# Reviewing minibinder mutations against an AMP-binding enzyme C-terminal domain

The target was a bacterial AMP-binding enzyme C-terminal domain-containing protein, possibly just one domain of it. Its binding site combined helix, strand and loop surfaces, with hydrophobic side chains lying beside polar and charged ones. All structures and binding effects described here were computed, and none was measured.

Target sequence: MFNAHPDVKRTALVGVGREPVLCVEKEPGTKSTKEELTKELLALGARHEHTRRVKTVLFHPSFPVDIRHNAKIVREKLAVWAAQRLA

Starting binder, a helical design of 64 residues: QSEIDLLVLFLNAYFDYVIEEGSKDRELYREFYNIAETLKGQTDSPENLEILEDMKETILEILQ

This is the structural model for those sequences.
Amino acid sequence: MFNAHPDVKRTALVGVGREPVLCVEKEPGTKSTKEELTKELLALGARHEHTRRVKTVLFHPSFPVDIRHNAKIVREKLAVWAAQRLA
Amino acid sequence: QSEIDLLVLFLNAYFDYVIEEGSKDRELYREFYNIAETLKGQTDSPENLEILEDMKETILEILQ
Repeated sequence: MFNAHPDVKRTALVGVGREPVLCVEKEPGTKSTKEELTKELLALGARHEHTRRVKTVLFHPSFPVDIRHNAKIVREKLAVWAAQRLA
Repeated sequence: QSEIDLLVLFLNAYFDYVIEEGSKDRELYREFYNIAETLKGQTDSPENLEILEDMKETILEILQ
């Protein structure tokens, strides 16, 4: 999967209690801080009807991926992690 | 760091989320298609263009 932003390695939306939560894996060694990326992502999301529903951004150090399936994100594990972080 | 790069990533993440939920909302898919068309005109990044084109192709298959 190509990375369209130099500071962001992966993104995924997962559901936590019917709330869409944006999870971000930050590229290591980049200049942008988590706070800067959060503000930018929430501002961009607010510009569109569906994405403005996203009010929560969480940063995961390394997404759980399935290396047997082209490093596909294991969204079930990510959702459990996100639910624990928000509890 | 282009604002467009983050927007394409966000849009694609939400599109994937909608697909995984199994949405059959045809108007939602048309909206994604229109946004993808607009963003293709605002970037010359090969990575962004590939993401946006893949989204459009997937939507056309769904709306058939």

Each variant was made from the current lead, the best design up to that point, and compared with it.

## p.Glu50Leu

The predicted effect of p.Glu50Leu was a wash. Neither side chain made steady target contact from this position in the binder's third helix. The salt bridge from binder Glu20 to target Arg75 disappeared at no evident cost, and the starting design remained the lead.

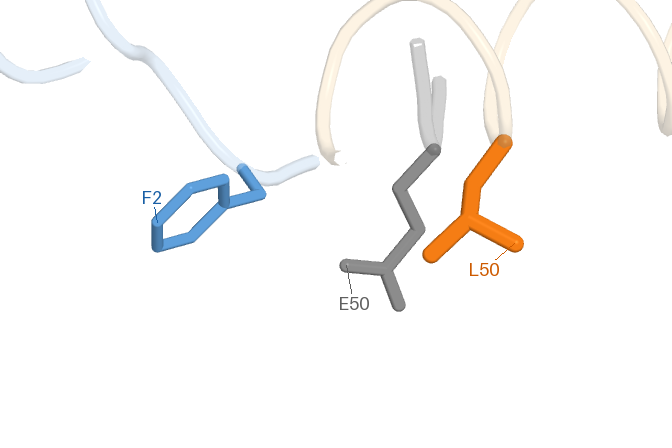
Binder p.Glu50Leu with target Phe2, showing the old side chain in gray, the new one in orange and the target in blue. The close-ups each come from a single predicted structure, whose polar contacts are dashed; some don't hold up in repeat predictions, and the text doesn't count them.

## p.Phe10Leu

Under p.Phe10Leu, interaction with the target was predicted to be disfavoured. Phe10, in the binder's first helix, had rested against target Leu22, Leu41, Gly45, Thr51 and Val54. The variant could not be placed reliably, perhaps because the smaller leucine underfilled this largely hydrophobic pocket. Phe10 stayed.

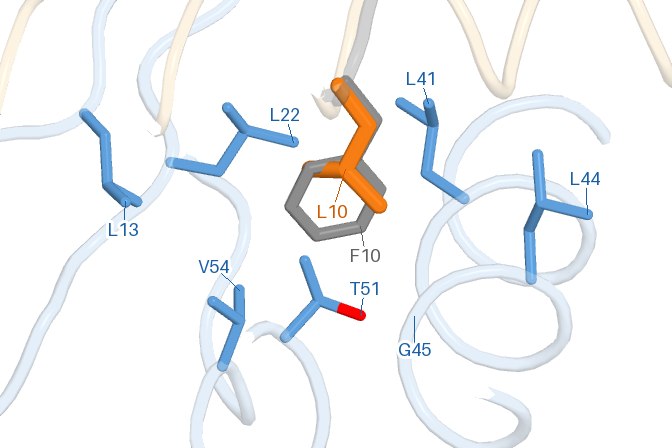
Binder p.Phe10Leu with target Leu22, Leu41, Gly45, Thr51 and Val54.

## p.Gln1Asp and p.Leu6Ala

The variant combining p.Gln1Asp and p.Leu6Ala was modelled as a compromised binder, with no dependable binding position, and was dropped. Terminal Gln1 had made no steady contact, whereas first-helix Leu6 had lain against target His5, Glu40, Leu41 and Leu44. Lost packing was the likelier cause, although the mutations were not separated.

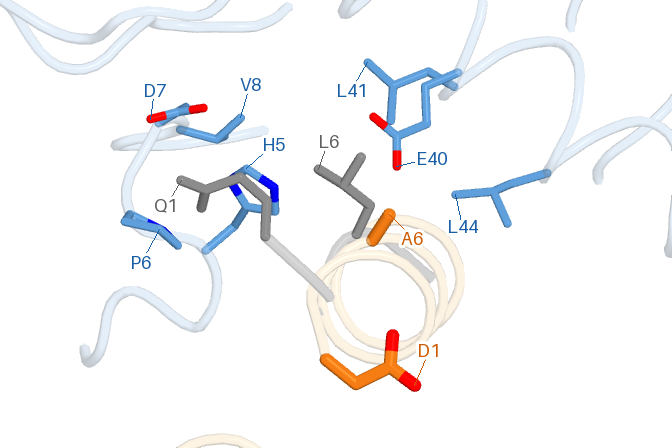
Binder p.Leu6Ala and p.Gln1Asp, laid onto the earlier design's pose, with target His5, Glu40, Leu41 and Leu44.

## p.Ser2His

With p.Ser2His, the binder was expected to bind about as tightly. Ser2, at the start of the first helix, had only grazed target His5, while histidine leaned on it and formed a hydrogen bond. A bond at this edge may have offered little over hydrogen bonding to water. The lead was unchanged.

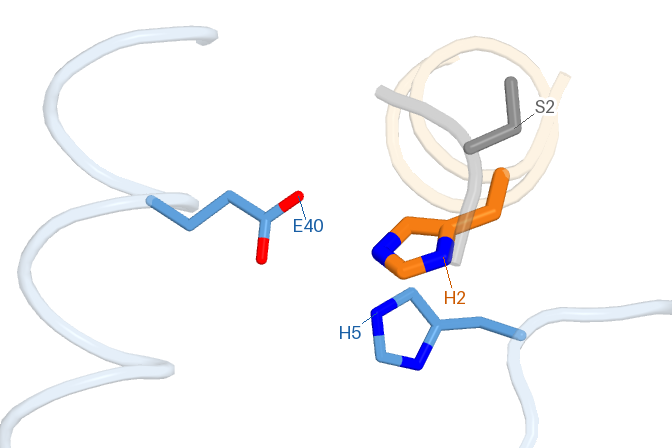
Binder p.Ser2His with target His5 and Glu40.

## p.Leu9His

Applied to this binder, p.Leu9His was predicted to be detrimental. First-helix Leu9 had covered target Ala4, His5 and Val8, and its replacement left the binding arrangement uncertain. A rigid, polar ring may have fitted that surface poorly, and the mutation was discarded.

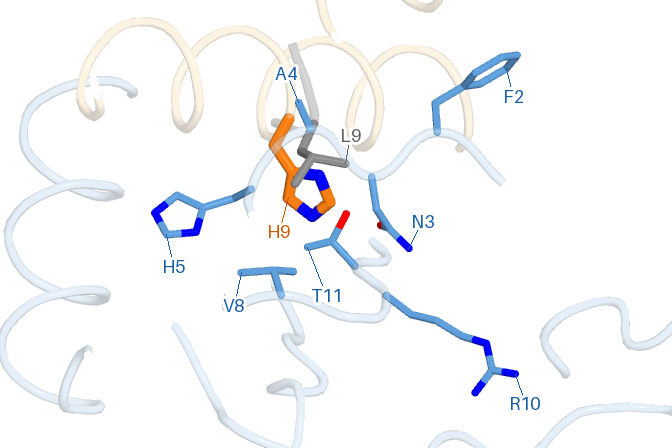
Binder p.Leu9His with target Ala4, His5, Val8 and Thr11.

## p.Gln1Arg and p.Leu9Ile

Together, p.Gln1Arg and p.Leu9Ile were a probable impairment, yielding no reliable model of the complex. Isoleucine preserved hydrophobicity, but its branch near the backbone may have disturbed the helix or the fit against target Ala4, His5 and Val8. The added charge at the previously uninvolved terminus could also have contributed. Neither mutation was kept.

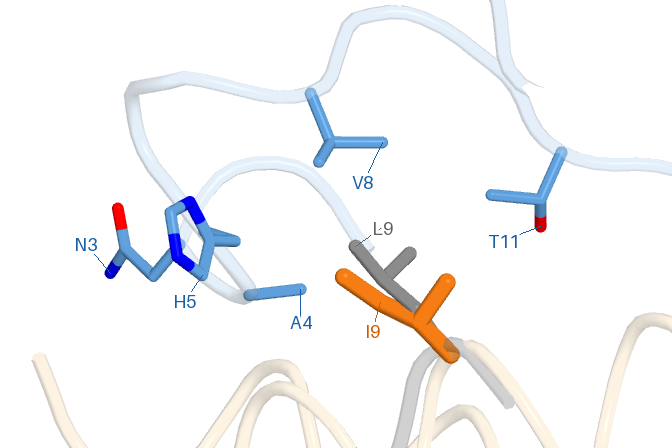
Binder p.Leu9Ile with target Ala4, His5 and Val8.

## p.Ile35Ala

The prediction for p.Ile35Ala was a less favourable interaction. Ile35, in the second helix, had only brushed target His48, yet the variant had no convincing placement. So light a contact hardly explained the result; isoleucine may also have supported the binder's own fold. It was retained.

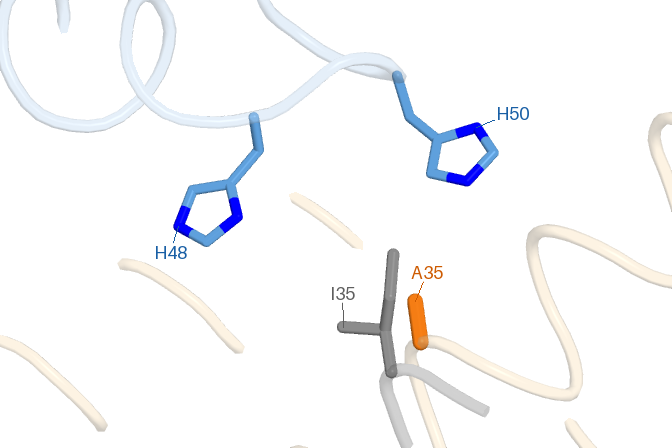
Binder p.Ile35Ala with target His48 and His50.

## p.Glu3Ser and p.Asp5His

The variant carrying p.Glu3Ser and p.Asp5His behaved computationally as a greatly improved binder. In the first helix, Glu3 had touched target Leu44 and formed a salt bridge with Arg47; serine instead hydrogen-bonded to Glu40. Binder position 5 went from packing against target Ala4 and His5 to skimming Pro6.

Binder Leu6 also gained target Val8, while Leu9 lost target His5 and the Glu20 bridge to target Arg75 vanished. Removing acidic side chains near target Asp7 and Glu40 may have let the helix settle better, but neither mutation could be credited alone. Both entered the new lead.

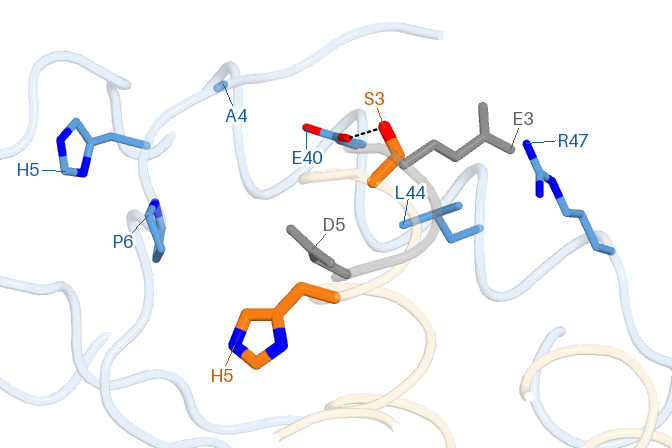
Binder p.Glu3Ser and p.Asp5His with target Ala4, His5, Pro6, Glu40, Leu44 and Arg47.

## p.Tyr14Phe

With p.Tyr14Phe, the binder was expected to bind far less tightly. First-helix Tyr14 had nestled against target Leu13, His50, Thr51 and Val54, hydrogen-bonding to Arg53 and the His50 backbone. Removing just its hydroxyl left no trustworthy pose, suggesting that this group helped anchor the ring. Tyrosine stayed.

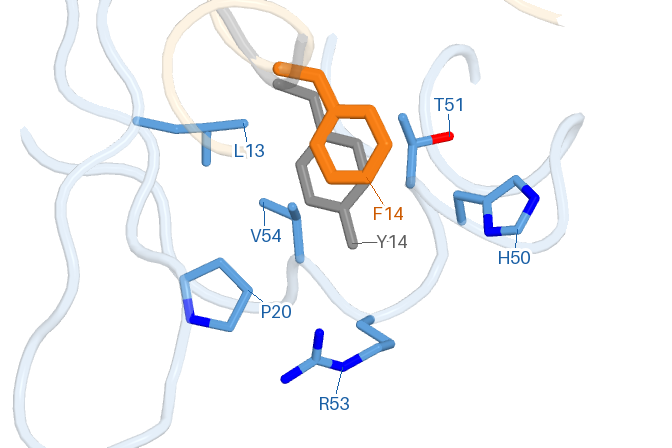
Binder p.Tyr14Phe with target Leu13, His50, Thr51, Arg53 and Val54.

## p.Gln1Phe and p.Leu28His

Applied together, p.Gln1Phe and p.Leu28His were predicted to harm binding. Position 1 still made no steady contact. In the second helix, His28 kept leucine's packing against target His50 and added a hydrogen bond to it, while binder Ile35 lost target His48. The contacts did not establish which mutation was responsible, and both were dropped.

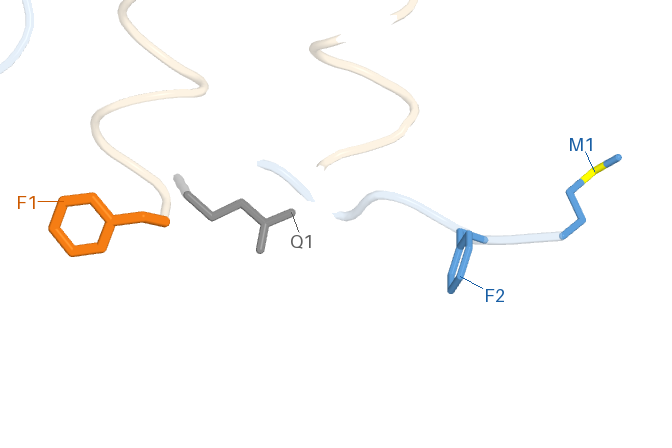
Binder p.Gln1Phe with target Met1 and Phe2.

## p.Tyr17Val and p.Leu28Asn

The pair p.Tyr17Val and p.Leu28Asn was a probable severe impairment. First-helix Tyr17 had spanned target Leu13, Val14, Gly15 and Pro20, whereas valine reached only Leu13. Asn28 replaced packing against target His50 with a hydrogen bond.

Elsewhere, binder Glu31 lost its bond to target His50, and Ile35 lost His48. Binder Leu7, Glu20 and Phe32 gained contacts with target His48, Arg75 and His50, respectively, without rescuing the variant. Reduced coverage of the strand surface was a plausible cause, though not an isolated one. The lead stood.

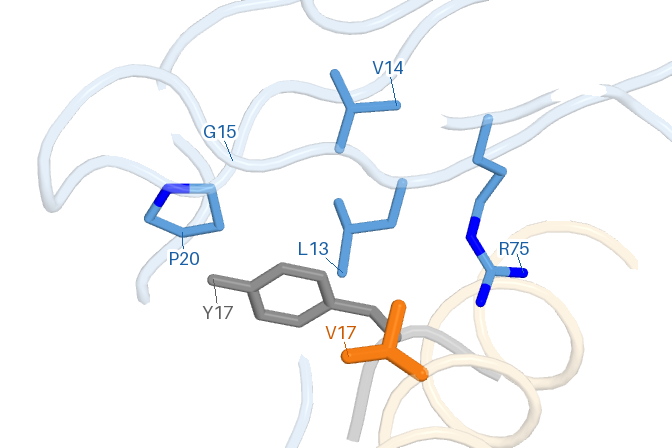
Binder p.Tyr17Val with target Leu13, Val14, Gly15 and Pro20.

## p.Tyr17Lys

Under p.Tyr17Lys, the modelled interaction was strongly disfavoured, and no binding position was well supported. A flexible, charged chain probably could not replace a flat ring over target Leu13, Val14, Gly15 and Pro20. This single mutation, also discarded, strengthened the case that tyrosine's loss had hurt the valine variant.

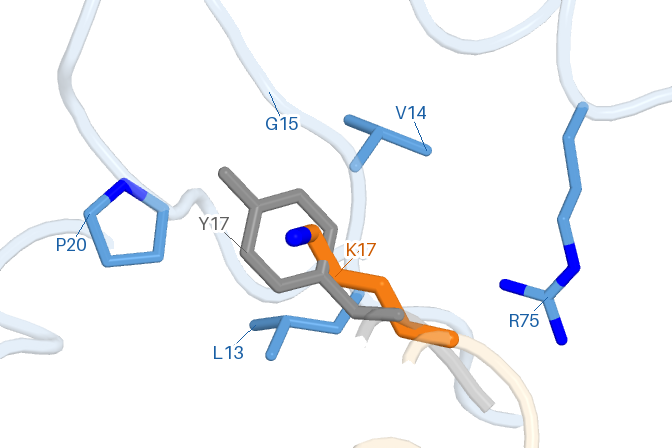
Binder p.Tyr17Lys with target Leu13, Val14, Gly15, Pro20 and Arg75.

## p.Tyr14Arg

Variant p.Tyr14Arg was modelled as a badly compromised binder and set aside. Arginine retained contact with target Leu13 and His50, including the hydrogen bond to the His50 backbone, but lost Thr51, Val54 and the Arg53 bond. Binder Ile35 also lost target His48.

New contacts from binder Leu7 to target His48, Leu11 to Thr51 and Asp16 to Arg75 did not compensate. Hydrogen bonding without the ring's fit seemed insufficient, and a positive charge near target Arg53 may have added to the cost.

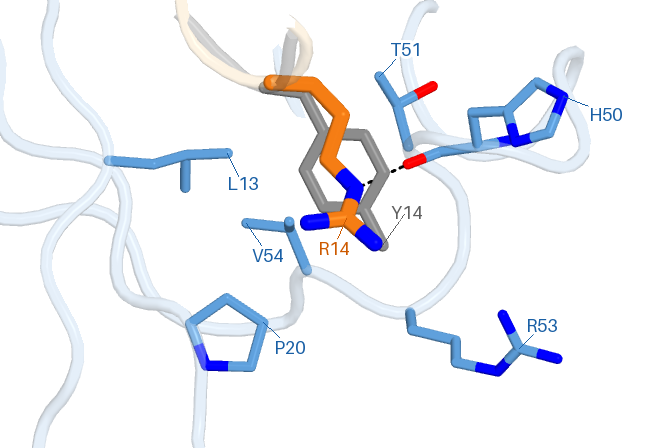
Binder p.Tyr14Arg with target Leu13, His50, Thr51, Arg53 and Val54.

## p.Leu7Met

With p.Leu7Met, the binder was expected to bind more tightly. Leu7, in the first helix, had touched target Leu44; methionine kept that contact and reached His48 too. Its longer, flexible chain probably followed the target surface better. This variant became the current lead.

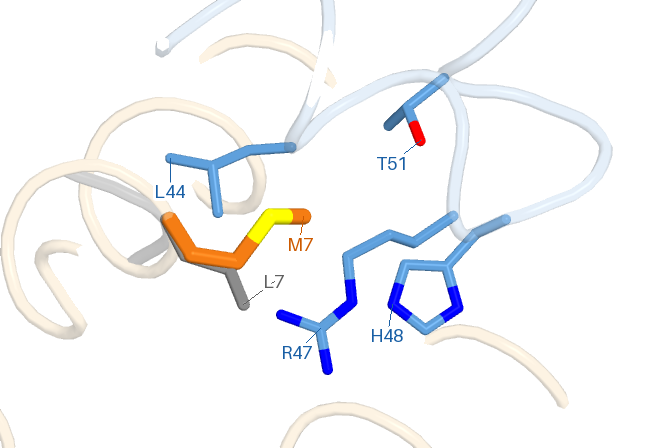
Binder p.Leu7Met with target Leu44 and His48.

## p.Tyr14Phe with Met7 present

Applied to the new lead, p.Tyr14Phe was again predicted to be highly detrimental. This time the ring stayed against target Leu13, His50, Thr51 and Val54 and added Pro20, but the hydrogen bonds to Arg53 and the His50 backbone were gone. Further along the helix, binder His5 gained target Ala4 and His5, Leu6 gained target His5, and Leu9 lost Val8. With the ring's packing preserved, the missing hydroxyl was the likeliest explanation, and Tyr14 was kept.

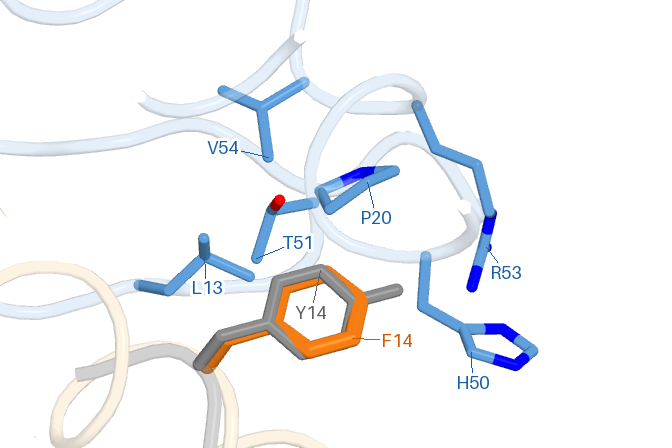
Binder p.Tyr14Phe with target Leu13, Pro20, His50, Thr51, Arg53 and Val54.

## p.Leu6Met

The computed effect of p.Leu6Met was a large impairment. Methionine kept target Val8, Glu40 and Leu41 while exchanging Leu44 for Leu37. That exchange alone did not explain such a loss, but leucine's compact, branched shape may have filled the space better. Leu6 remained.

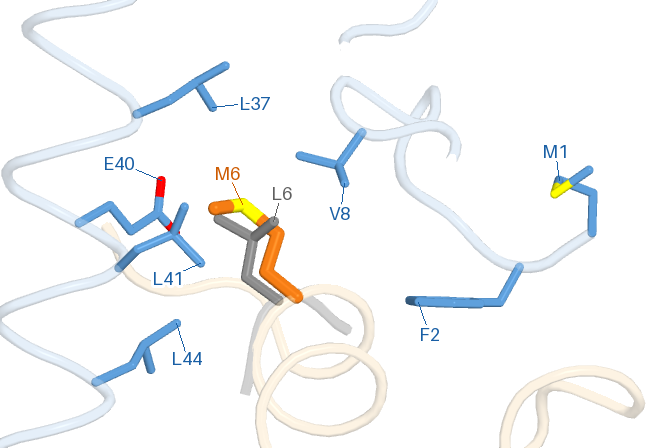
Binder p.Leu6Met with target Val8, Leu37, Glu40, Leu41 and Leu44.

## p.Leu9Gln

Under p.Leu9Gln, interaction with the target was predicted to be favoured. In the current lead, Leu9 had lain against target Val8 and Thr11, with a backbone hydrogen bond to Thr11. Glutamine gave up the packing, kept that bond and added a side-chain hydrogen bond to Thr11.

Binder Glu31 also gained contact with target His48 and Glu49, including a bond to the Glu49 backbone, while Tyr17 lost Pro20. A flexible amide may have reached Thr11 in a way that histidine or isoleucine could not, although those were tried on an earlier lead. Gln9 was carried forward.

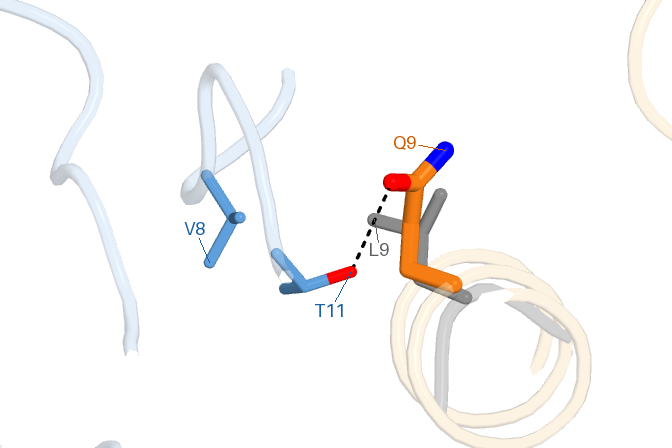
Binder p.Leu9Gln with target Val8 and Thr11.

## p.Ser2Arg and p.Glu50Arg

The variant with p.Ser2Arg and p.Glu50Arg was modelled as roughly equivalent to the current lead. Ser2 had just grazed target Glu40, whereas arginine lay against Asp7, formed salt bridges with Asp7 and Glu40, and hydrogen-bonded to Ser32. Binder position 50 still had no steady contact, and Phe32 lost target Thr51. The cost of ordering and desolvating arginine may have offset its new bonds. Neither mutation was adopted.

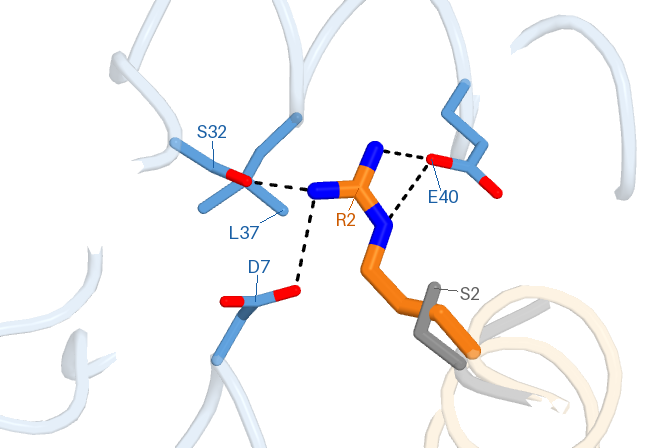
Binder p.Ser2Arg with target Asp7, Ser32, Leu37 and Glu40.

## The resulting design

The best design carried p.Glu3Ser, p.Asp5His, p.Leu7Met and p.Leu9Gln. It was predicted to bind far better than the start, with a confidently modelled interface.

Final sequence: QSSIHLMVQFLNAYFDYVIEEGSKDRELYREFYNIAETLKGQTDSPENLEILEDMKETILEILQ

Some contacts shifted between models. In this one, binder Met7 touched target Leu44 but not His48, and Tyr14 bonded to the His50 backbone but not Arg53.

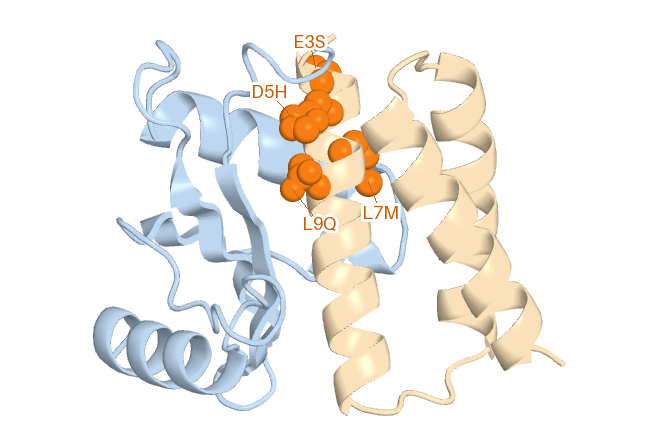
The final complex, with the target in pale blue, the binder in pale orange and side chains that differ from the start as orange spheres.

## What the predictions favoured

The binder's first helix carried most of the interface. The predictions favoured branched Leu6 against target Val8 and Leu41, aromatic Phe10 between Leu22, Leu41 and Val54, and Tyr17 over the Leu13 to Gly15 strand. Position 14 appeared to need both tyrosine's ring and its hydroxyl, directed at the target His50 backbone.

Around that core, they favoured flexible Met7 beside target Leu44, the Gln9 amide at Thr11, and Ser3 with His5 in place of the acidic pair. Second-helix Leu28, Glu31, Phe32 and Ile35 covered target His48 to Thr51, where the results supported keeping Ile35 and, less certainly, Leu28.

The predictions argued against shrinking or charging the aromatic anchors, and against assuming that a similar side chain was a safe substitute. Extra polar contacts at binder position 2 and substitutions at position 50 offered no predicted gain.